Nanobody substitutions against an actinomycete ester cyclase

The nanobody covered a largely nonpolar surface of an ester cyclase from Actinomycetes, made up of a leucine-rich helix, neighbouring strands and a loop bearing aromatic residues, with a more polar loop near the N-terminus alongside. All structures and outcomes here were computed rather than measured, each effect coming from a comparison of predicted interfaces.

Target sequence: MHADFRNHTASPGQSPGRDGVRVATEALHAAFSDFQVELLHCIGADDVVSTHKVFRGRHTGEWFGVPASGRPVEFAIMDITRYRDGLMVEHWAVADALTLLHQTGALG

Starting nanobody: QVQLQESGGGLVQPGGSLRLSCIASGRTLGIEFIGWFRQVPGKERTFVSGIETLSGKTYYVNSVKGRFTISRDRAKNTVYLQMNSLKPEDTAVYYCAALDSYDLAFYWGQGTQVTVSS

Predicted starting complex, target first:
């Protein structure tokens, strides 16, 4: 990642820079095990790459206050990443968070 | 990031009513779900009621169905929990919570105390 990297959709308590990405990745892996990613679409134009992917795993750890359920999860994430000199410099993401919430059983 | 502020808690007799409010501010565009959880000291937070921001679909834990009603004033970015026929077992700290699709996180308010006793 570029030294000027900025994650425009950083999580709570997460810095938008390079260290924030590492912490967010660790939190995701702490909440979900057997983690797999399927790439559905990857589109590039100029200095931007966009991906559409599905995450699969099991909810085996705490997820932002939602206790582990042990349930399988499967949800989509889309992101946009800008590159400069071959390094990531900006990032935006959106996830199907409501589907994930239902899959955890938090709503009953 | 979204910020949540609860209000409306207090002391009430059994059979009484309270209305909780949760005002959302900051980044709200990605918020897909807003709801209420409650916590008794020494126990984990448990779901009470919630509402999907787009569809308006509502959810209730069985123990509050028919007694609690969740609603949303979209113009004021506020979610309400009308609590009727309150029982001592409803005593807890009530937290507003919101799910943000942009960072895949739950955000929590600071909580408001509800106490139901004679």
């Amino acid at each position: 990642m570029h030294a000027d990297f900025r994650n425009h959709t950083a999580s709570p308590g997460q810095s938008p820079g390079r260290d924030g990405v590492r912490v967010a990745t660790e939190a995701l892996h702490a909440a979900f095990s057997d983690f797999q990613v399927e790439l559905l679409h990857c589109i590039g134009a100029d200095d931007v790459v966009s991906t559409h992917k599905v995450f699969r795993g099991r909810h085996t750890g705490e997820w932002f206050g939602v206790p582990a359920s042990g349930r399988p999860v499967e949800f989509a994430i889309m992101d946009i990443t800008r590159y400069r000199d071959g390094l990531m410099v900006e990032h935006w993401a959106v996830a199907d968070a409501l589907t994930l919430l239902h899959q955890t059983g938090a709503l009953g | 990031q979204v910020q949540l502020q609860e209000s409306g808690g207090g002391l009430v007799q059994p059979g009484g009513s309270l209305r909780l409010s949760c005002i959302a501010s900051g980044r709200t565009l990605g918020i897909e779900f807003i709801g209420w959880f409650r916590q008794v000291p020494g126990k984990e937070r448990t779901f009470v009621s919630g509402i999907e921001t787009l569809s308006g679909k509502t959810y209730y834990v069985n123990s509050v169905k028919g007694r609690f009603t969740i609603s949303r004033d979209r113009a004021k970015n506020t979610v309400y929990l009308q609590m009727n026929s309150l029982k001592p077992e409803d005593t807890a700290v009530y937290y507003c919570a919101a799910l943000d699709s942009y960072d895949l996180a739950f955000y929590w308010g600071q909580g408001t105390q509800v106490t139901v006793s004679s």

Numbering is sequential along each chain and follows no antibody scheme. At the start, the binder's CDR3 reached from target T9 and P12 across W63 and F75 to the helix, while CDR1 and CDR2 lay around target L98 and H102. Each mutant was a substitution in the binder, made on the best design so far and compared with it.

F to L at position 106, in CDR3, was predicted to boost binding and was carried forward. The phenylalanine had rested against target V66 and L101, whereas leucine only grazed these and F64. Binder L99 and L104 also each lost an interaction with target W63, so the contacts did not explain the gain.

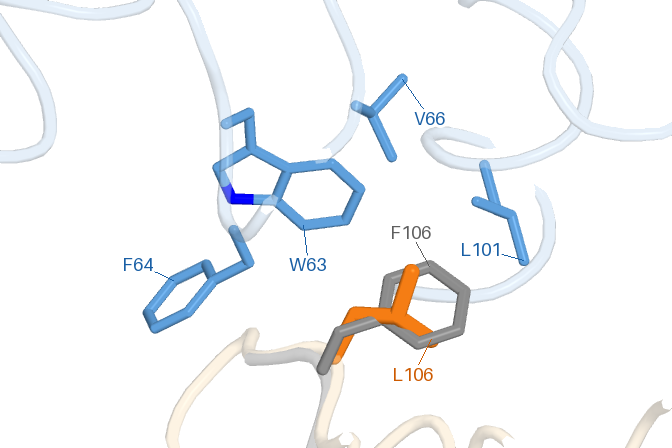
F to L at position 106, with the old side chain gray, the new one orange, and target W63, F64, V66 and L101 blue. Dashes in these pictures mark polar contacts in a single prediction; the description keeps to bonds found in a majority of the models.

D to N at position 103, also in CDR3, left predicted affinity about the same and was not kept. Aspartate had lightly brushed target T9 and S11. Asparagine lay against target A10 and S11 and hydrogen-bonded to their backbones, but such bonds may do little more than replace bonds to water.

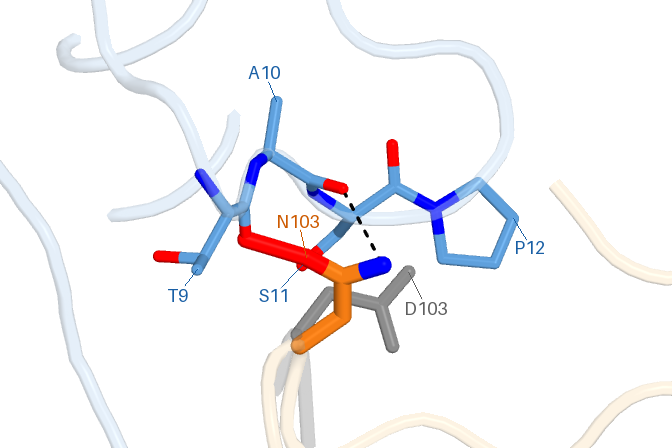
D to N at position 103, beside target T9, A10, S11 and P12.

L to P at position 104 was predicted to diminish binding greatly. This CDR3 leucine had nestled among target W63, F75, A95, A97 and L100, and the mutant could not be placed reliably on the target. Proline is shorter and restricts the backbone, so it probably disrupted both packing and loop shape.

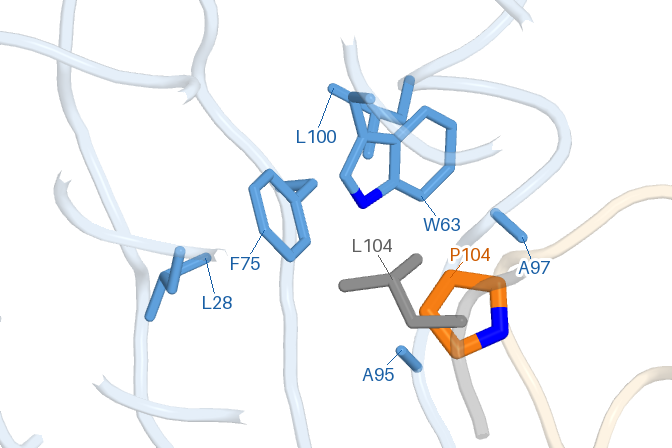
L to P at position 104, with target W63, F75, A95 and L100.

With R to N at position 27, in CDR1, predicted affinity hardly moved, and arginine stayed. Its glancing contact with target T9 and A10 gave way to no consistent contact, and binder Y59 came away from target H102. Position 27 appeared to be peripheral.

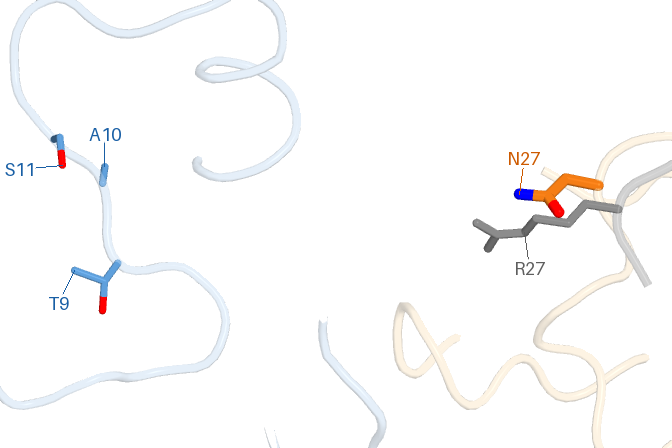
R to N at position 27, near target T9, A10 and S11.

Y to E at position 102, in CDR3, made little difference to predicted binding and was not adopted. Tyrosine had touched target T9 and V94, while glutamate kept only T9. A close approach of like charges, binder E32 and target D96, also disappeared without net benefit.

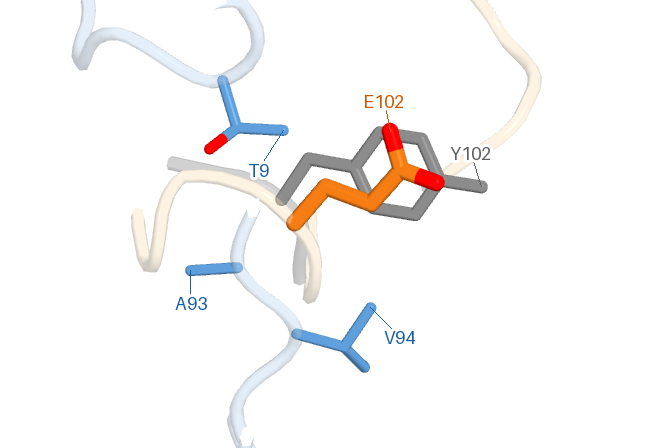
Y to E at position 102, with target T9, A93 and V94.

For L to K at position 104, predicted affinity decreased. Lysine hydrogen-bonded to the backbone of target T9 but retained only A95 of leucine's five nonpolar partners, and binder F33 lost contact with target L101. The charged tip probably avoided a pocket that could not compensate it for shedding water.

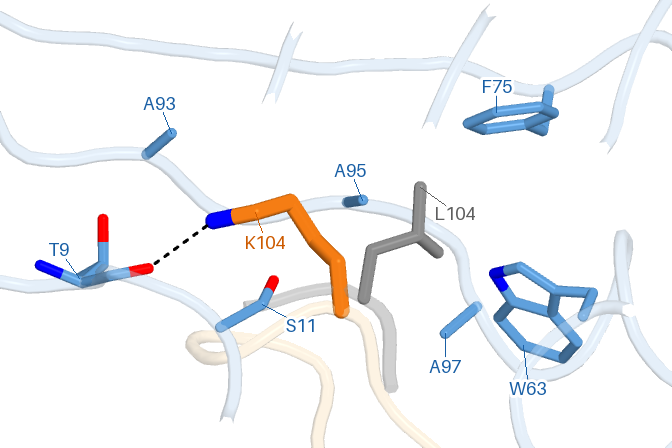
L to K at position 104, with target T9, W63, F75 and A95.

Y to Q at position 102 left predicted binding essentially unchanged, so tyrosine remained. Like glutamate, glutamine held on to target T9 and gave up V94, suggesting that the ring's contact with that strand residue was dispensable.

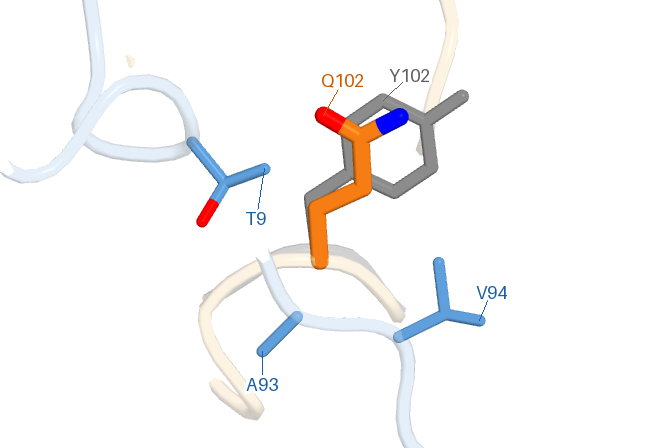
Y to Q at position 102, beside target T9, A93 and V94.

Y to F at position 59, in CDR2, was predicted to diminish binding. Both rings leaned on target H102, leaving no clear explanation in the contacts. The tyrosine had hydrogen-bonded to that histidine in the starting design, so its hydroxyl may have mattered, although the bond was absent from the best design so far.

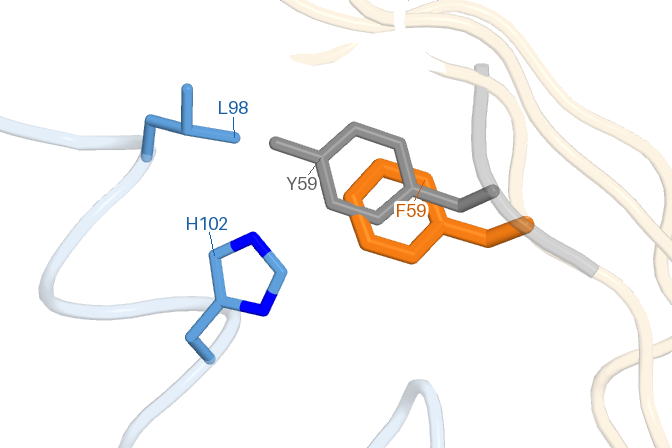
Y to F at position 59, next to target L98 and H102.

After F to K at position 33, in CDR1, predicted affinity decreased sharply. Phenylalanine had covered target L98, L101 and L107. Lysine found no stable partner, and the nanobody sat differently on the target. A charged side chain was presumably a poor match for this patch of leucines.

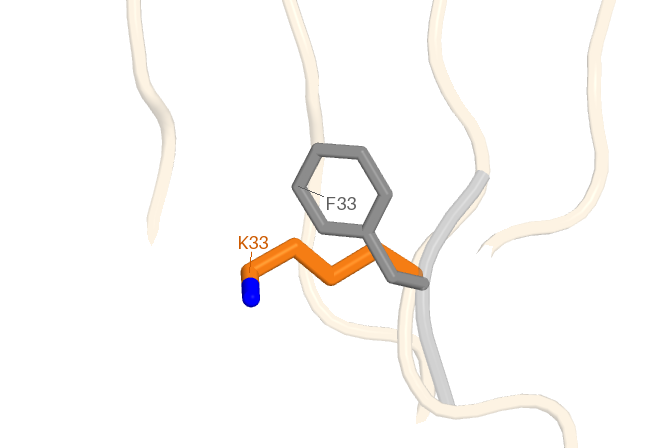
F to K at position 33, with the old binder laid onto the new pose and no target residue close enough to draw.

D to S at position 100 had no appreciable effect on predicted binding and was not retained. Either side chain only skimmed target A97, so this CDR3 position seemed to contribute little directly.

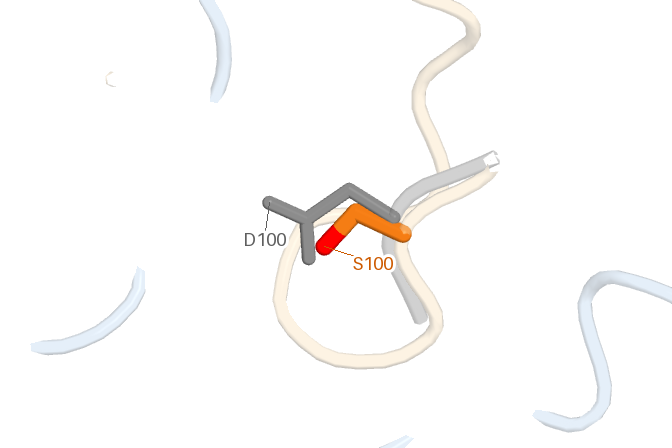
D to S at position 100, with no target residue near enough to show.

With L to F at position 104, predicted affinity increased, and this mutant became the best design so far. The ring kept leucine's contacts with target W63, F75, A95 and L100, though not A97, and binder L99 regained target W63. A larger, flat side chain probably filled this aromatic-lined pocket more completely.

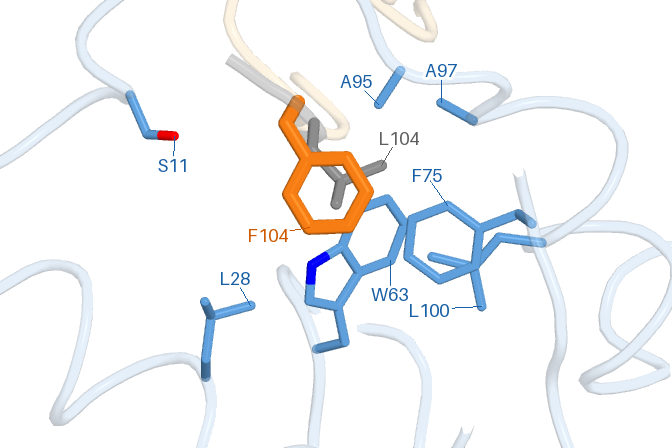
L to F at position 104, among target W63, F75, A95 and L100.

L to F at position 99, in CDR3, brought a large decrease in predicted affinity. Leucine had fitted between target W63 and the helix residues A97, L98 and L101, while the mutant had no dependable binding orientation. The space was probably too tight for a rigid ring.

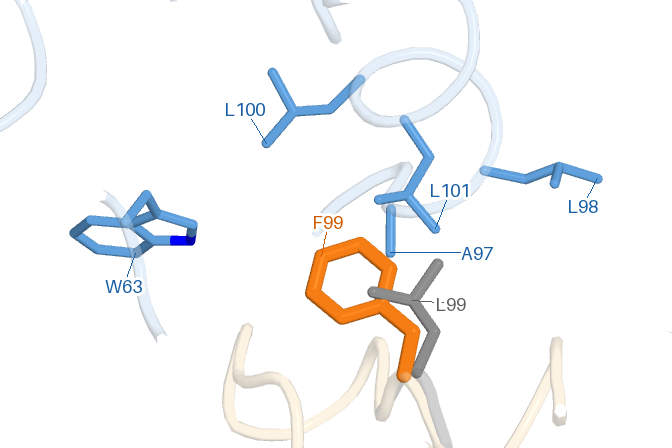
L to F at position 99, with target W63, A97, L98 and L101.

L to D at position 106 was predicted to diminish binding. Leucine had made light contact with target W63, F64 and V66, whereas aspartate pressed against F64. Binder F33 and F37 gained contacts on that loop, but binder E44, L99 and A105 lost target P67, L98 and P12, respectively. A charge in these nonpolar surroundings may have unsettled the fit.

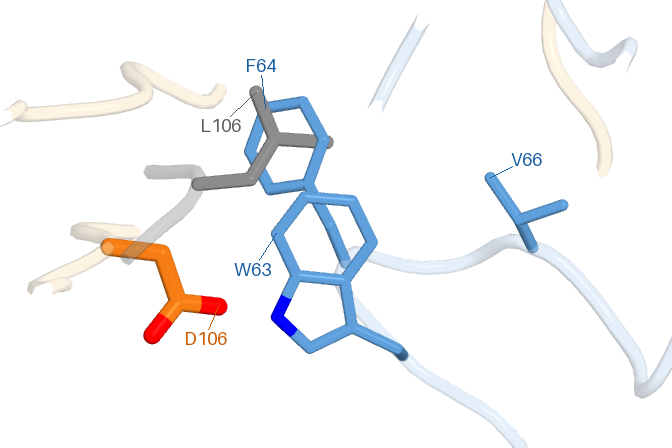
L to D at position 106, beside target W63, F64 and V66.

For L to G at position 106, predicted affinity also decreased. Glycine scarcely reached target P12 and F64. Binder F37 and E52 picked up contacts, but binder E44 and L99 again lost target P67 and L98, and binder D103 lost its backbone hydrogen bond to target S11. Leucine may have served as a spacer that kept its neighbours in place.

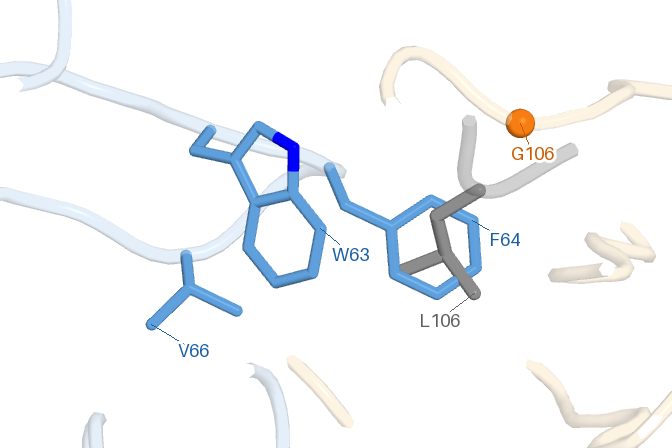
L to G at position 106, near target W63, F64 and V66.

F to A at position 104 was predicted to diminish binding severely. Alanine made a backbone hydrogen bond to target W63 but lost all of the ring's packing against W63, F75, A95 and L100, and binder L99 also parted from target W63. New contacts by binder Y102 and D103 apparently could not offset a nearly empty pocket.

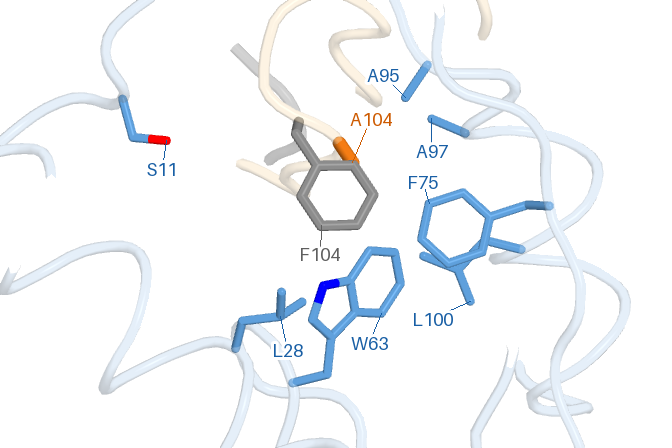
F to A at position 104, with target W63, F75, A95 and L100.

F to Y at position 33 decreased predicted affinity. Both rings lay on target L98 and L107, and binder L106 even gained target L101, so the contacts offered no explanation. Placing a hydroxyl beside leucines may have been costly.

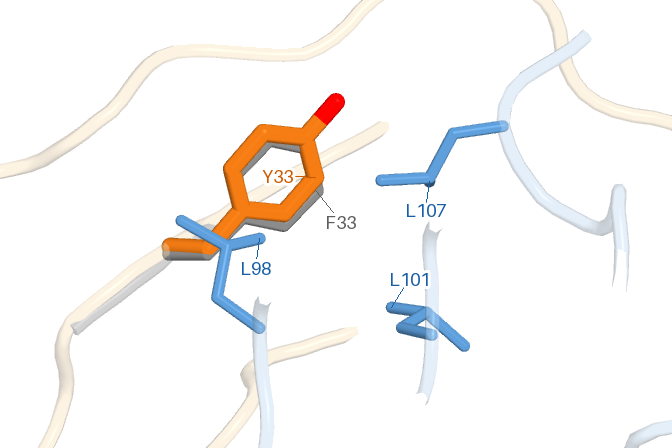
F to Y at position 33, beside target L98, L101 and L107.

D to K at position 103 was predicted to boost binding and was carried forward. The backbone hydrogen bond to target S11 persisted, while lysine lay along target T9 and hydrogen-bonded to the backbone of A10. Binder Y102 also settled against target T9. Since asparagine had bonded to this loop without benefit in an earlier design, lysine's reach or positive charge may have made the difference.

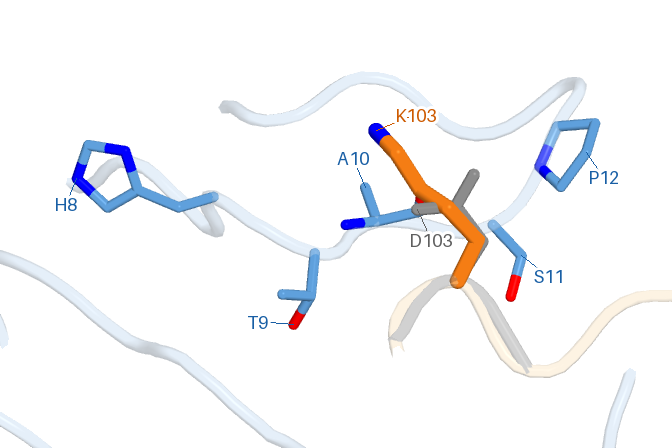
D to K at position 103, alongside target T9, A10 and S11.

With L to W at position 106, predicted affinity decreased. Tryptophan replaced leucine's light touches with firm contacts to target W63, V66 and L101, and binder F37, F47 and E52 added interactions, but binder L99 lost target L98. As perhaps with the original phenylalanine, a bulky ring may have hindered the seating of nearby residues.

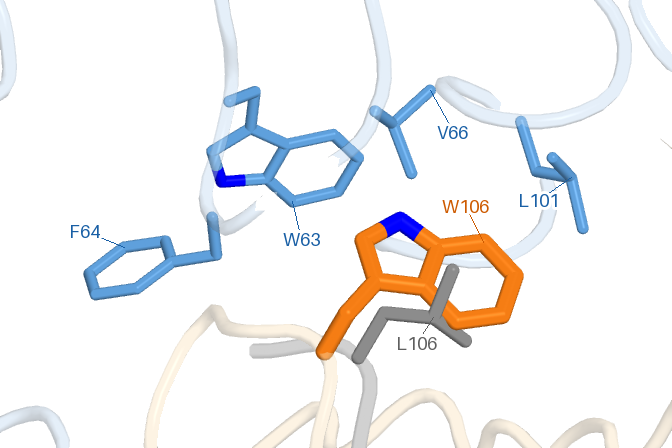
L to W at position 106, with target W63, F64, V66 and L101.

F to V at position 104 greatly decreased predicted affinity. Phenylalanine had by then engaged target F32 as well as W63, F75, A95 and L100. Valine only brushed the pocket, and binder L99 again lost target W63. Nonpolar character without sufficient reach seemed inadequate here.

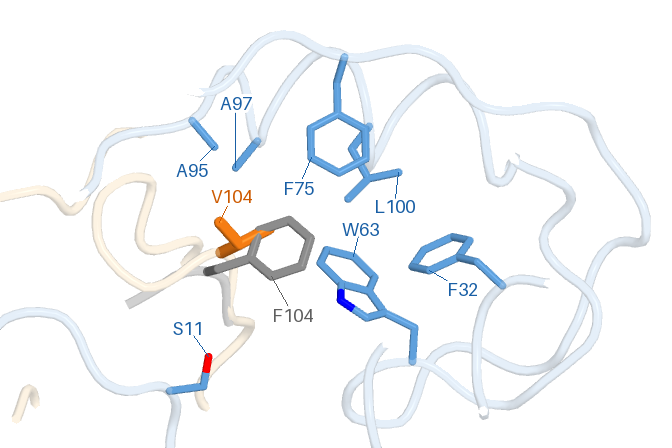
F to V at position 104, among target F32, W63, F75, A95 and L100.

The best design overall combined F to L at position 106, L to F at position 104 and D to K at position 103. Its interface was modelled with confidence, and its predicted affinity was far higher than that of the starting nanobody.

Final nanobody: QVQLQESGGGLVQPGGSLRLSCIASGRTLGIEFIGWFRQVPGKERTFVSGIETLSGKTYYVNSVKGRFTISRDRAKNTVYLQMNSLKPEDTAVYYCAALDSYKFALYWGQGTQVTVSS

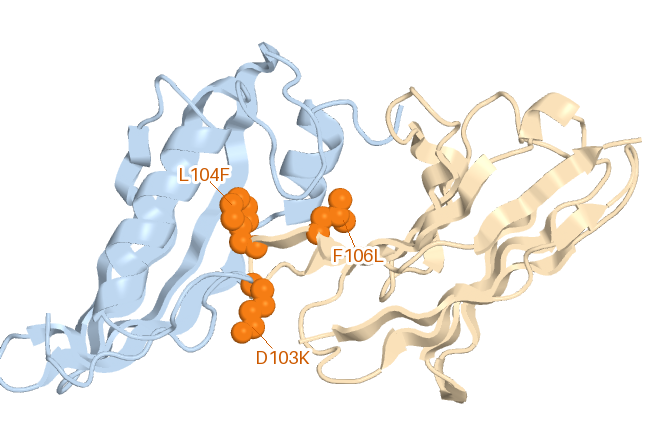
The whole final complex, with the target pale blue, the binder pale orange and the side chains that differ from the start as orange spheres.

Against this target, the predictions favored a nonpolar interface carried by binder positions 104, 99 and 33. Position 104 did best with phenylalanine in the pocket around target W63 and F75, position 99 with leucine between target W63 and the helix, and position 33 with phenylalanine on target L98 and L107. Around that core, they favored a medium-sized aliphatic residue at binder position 106, tyrosine at 59 beside target H102, and lysine at 103 along the target's N-terminal loop. Binder positions 27, 100 and 102 tolerated the polar substitutions tried. The predictions argued against short side chains, proline or lysine at 104, a bulky ring at 99 or 106, glycine or aspartate at 106, and added polarity at 33.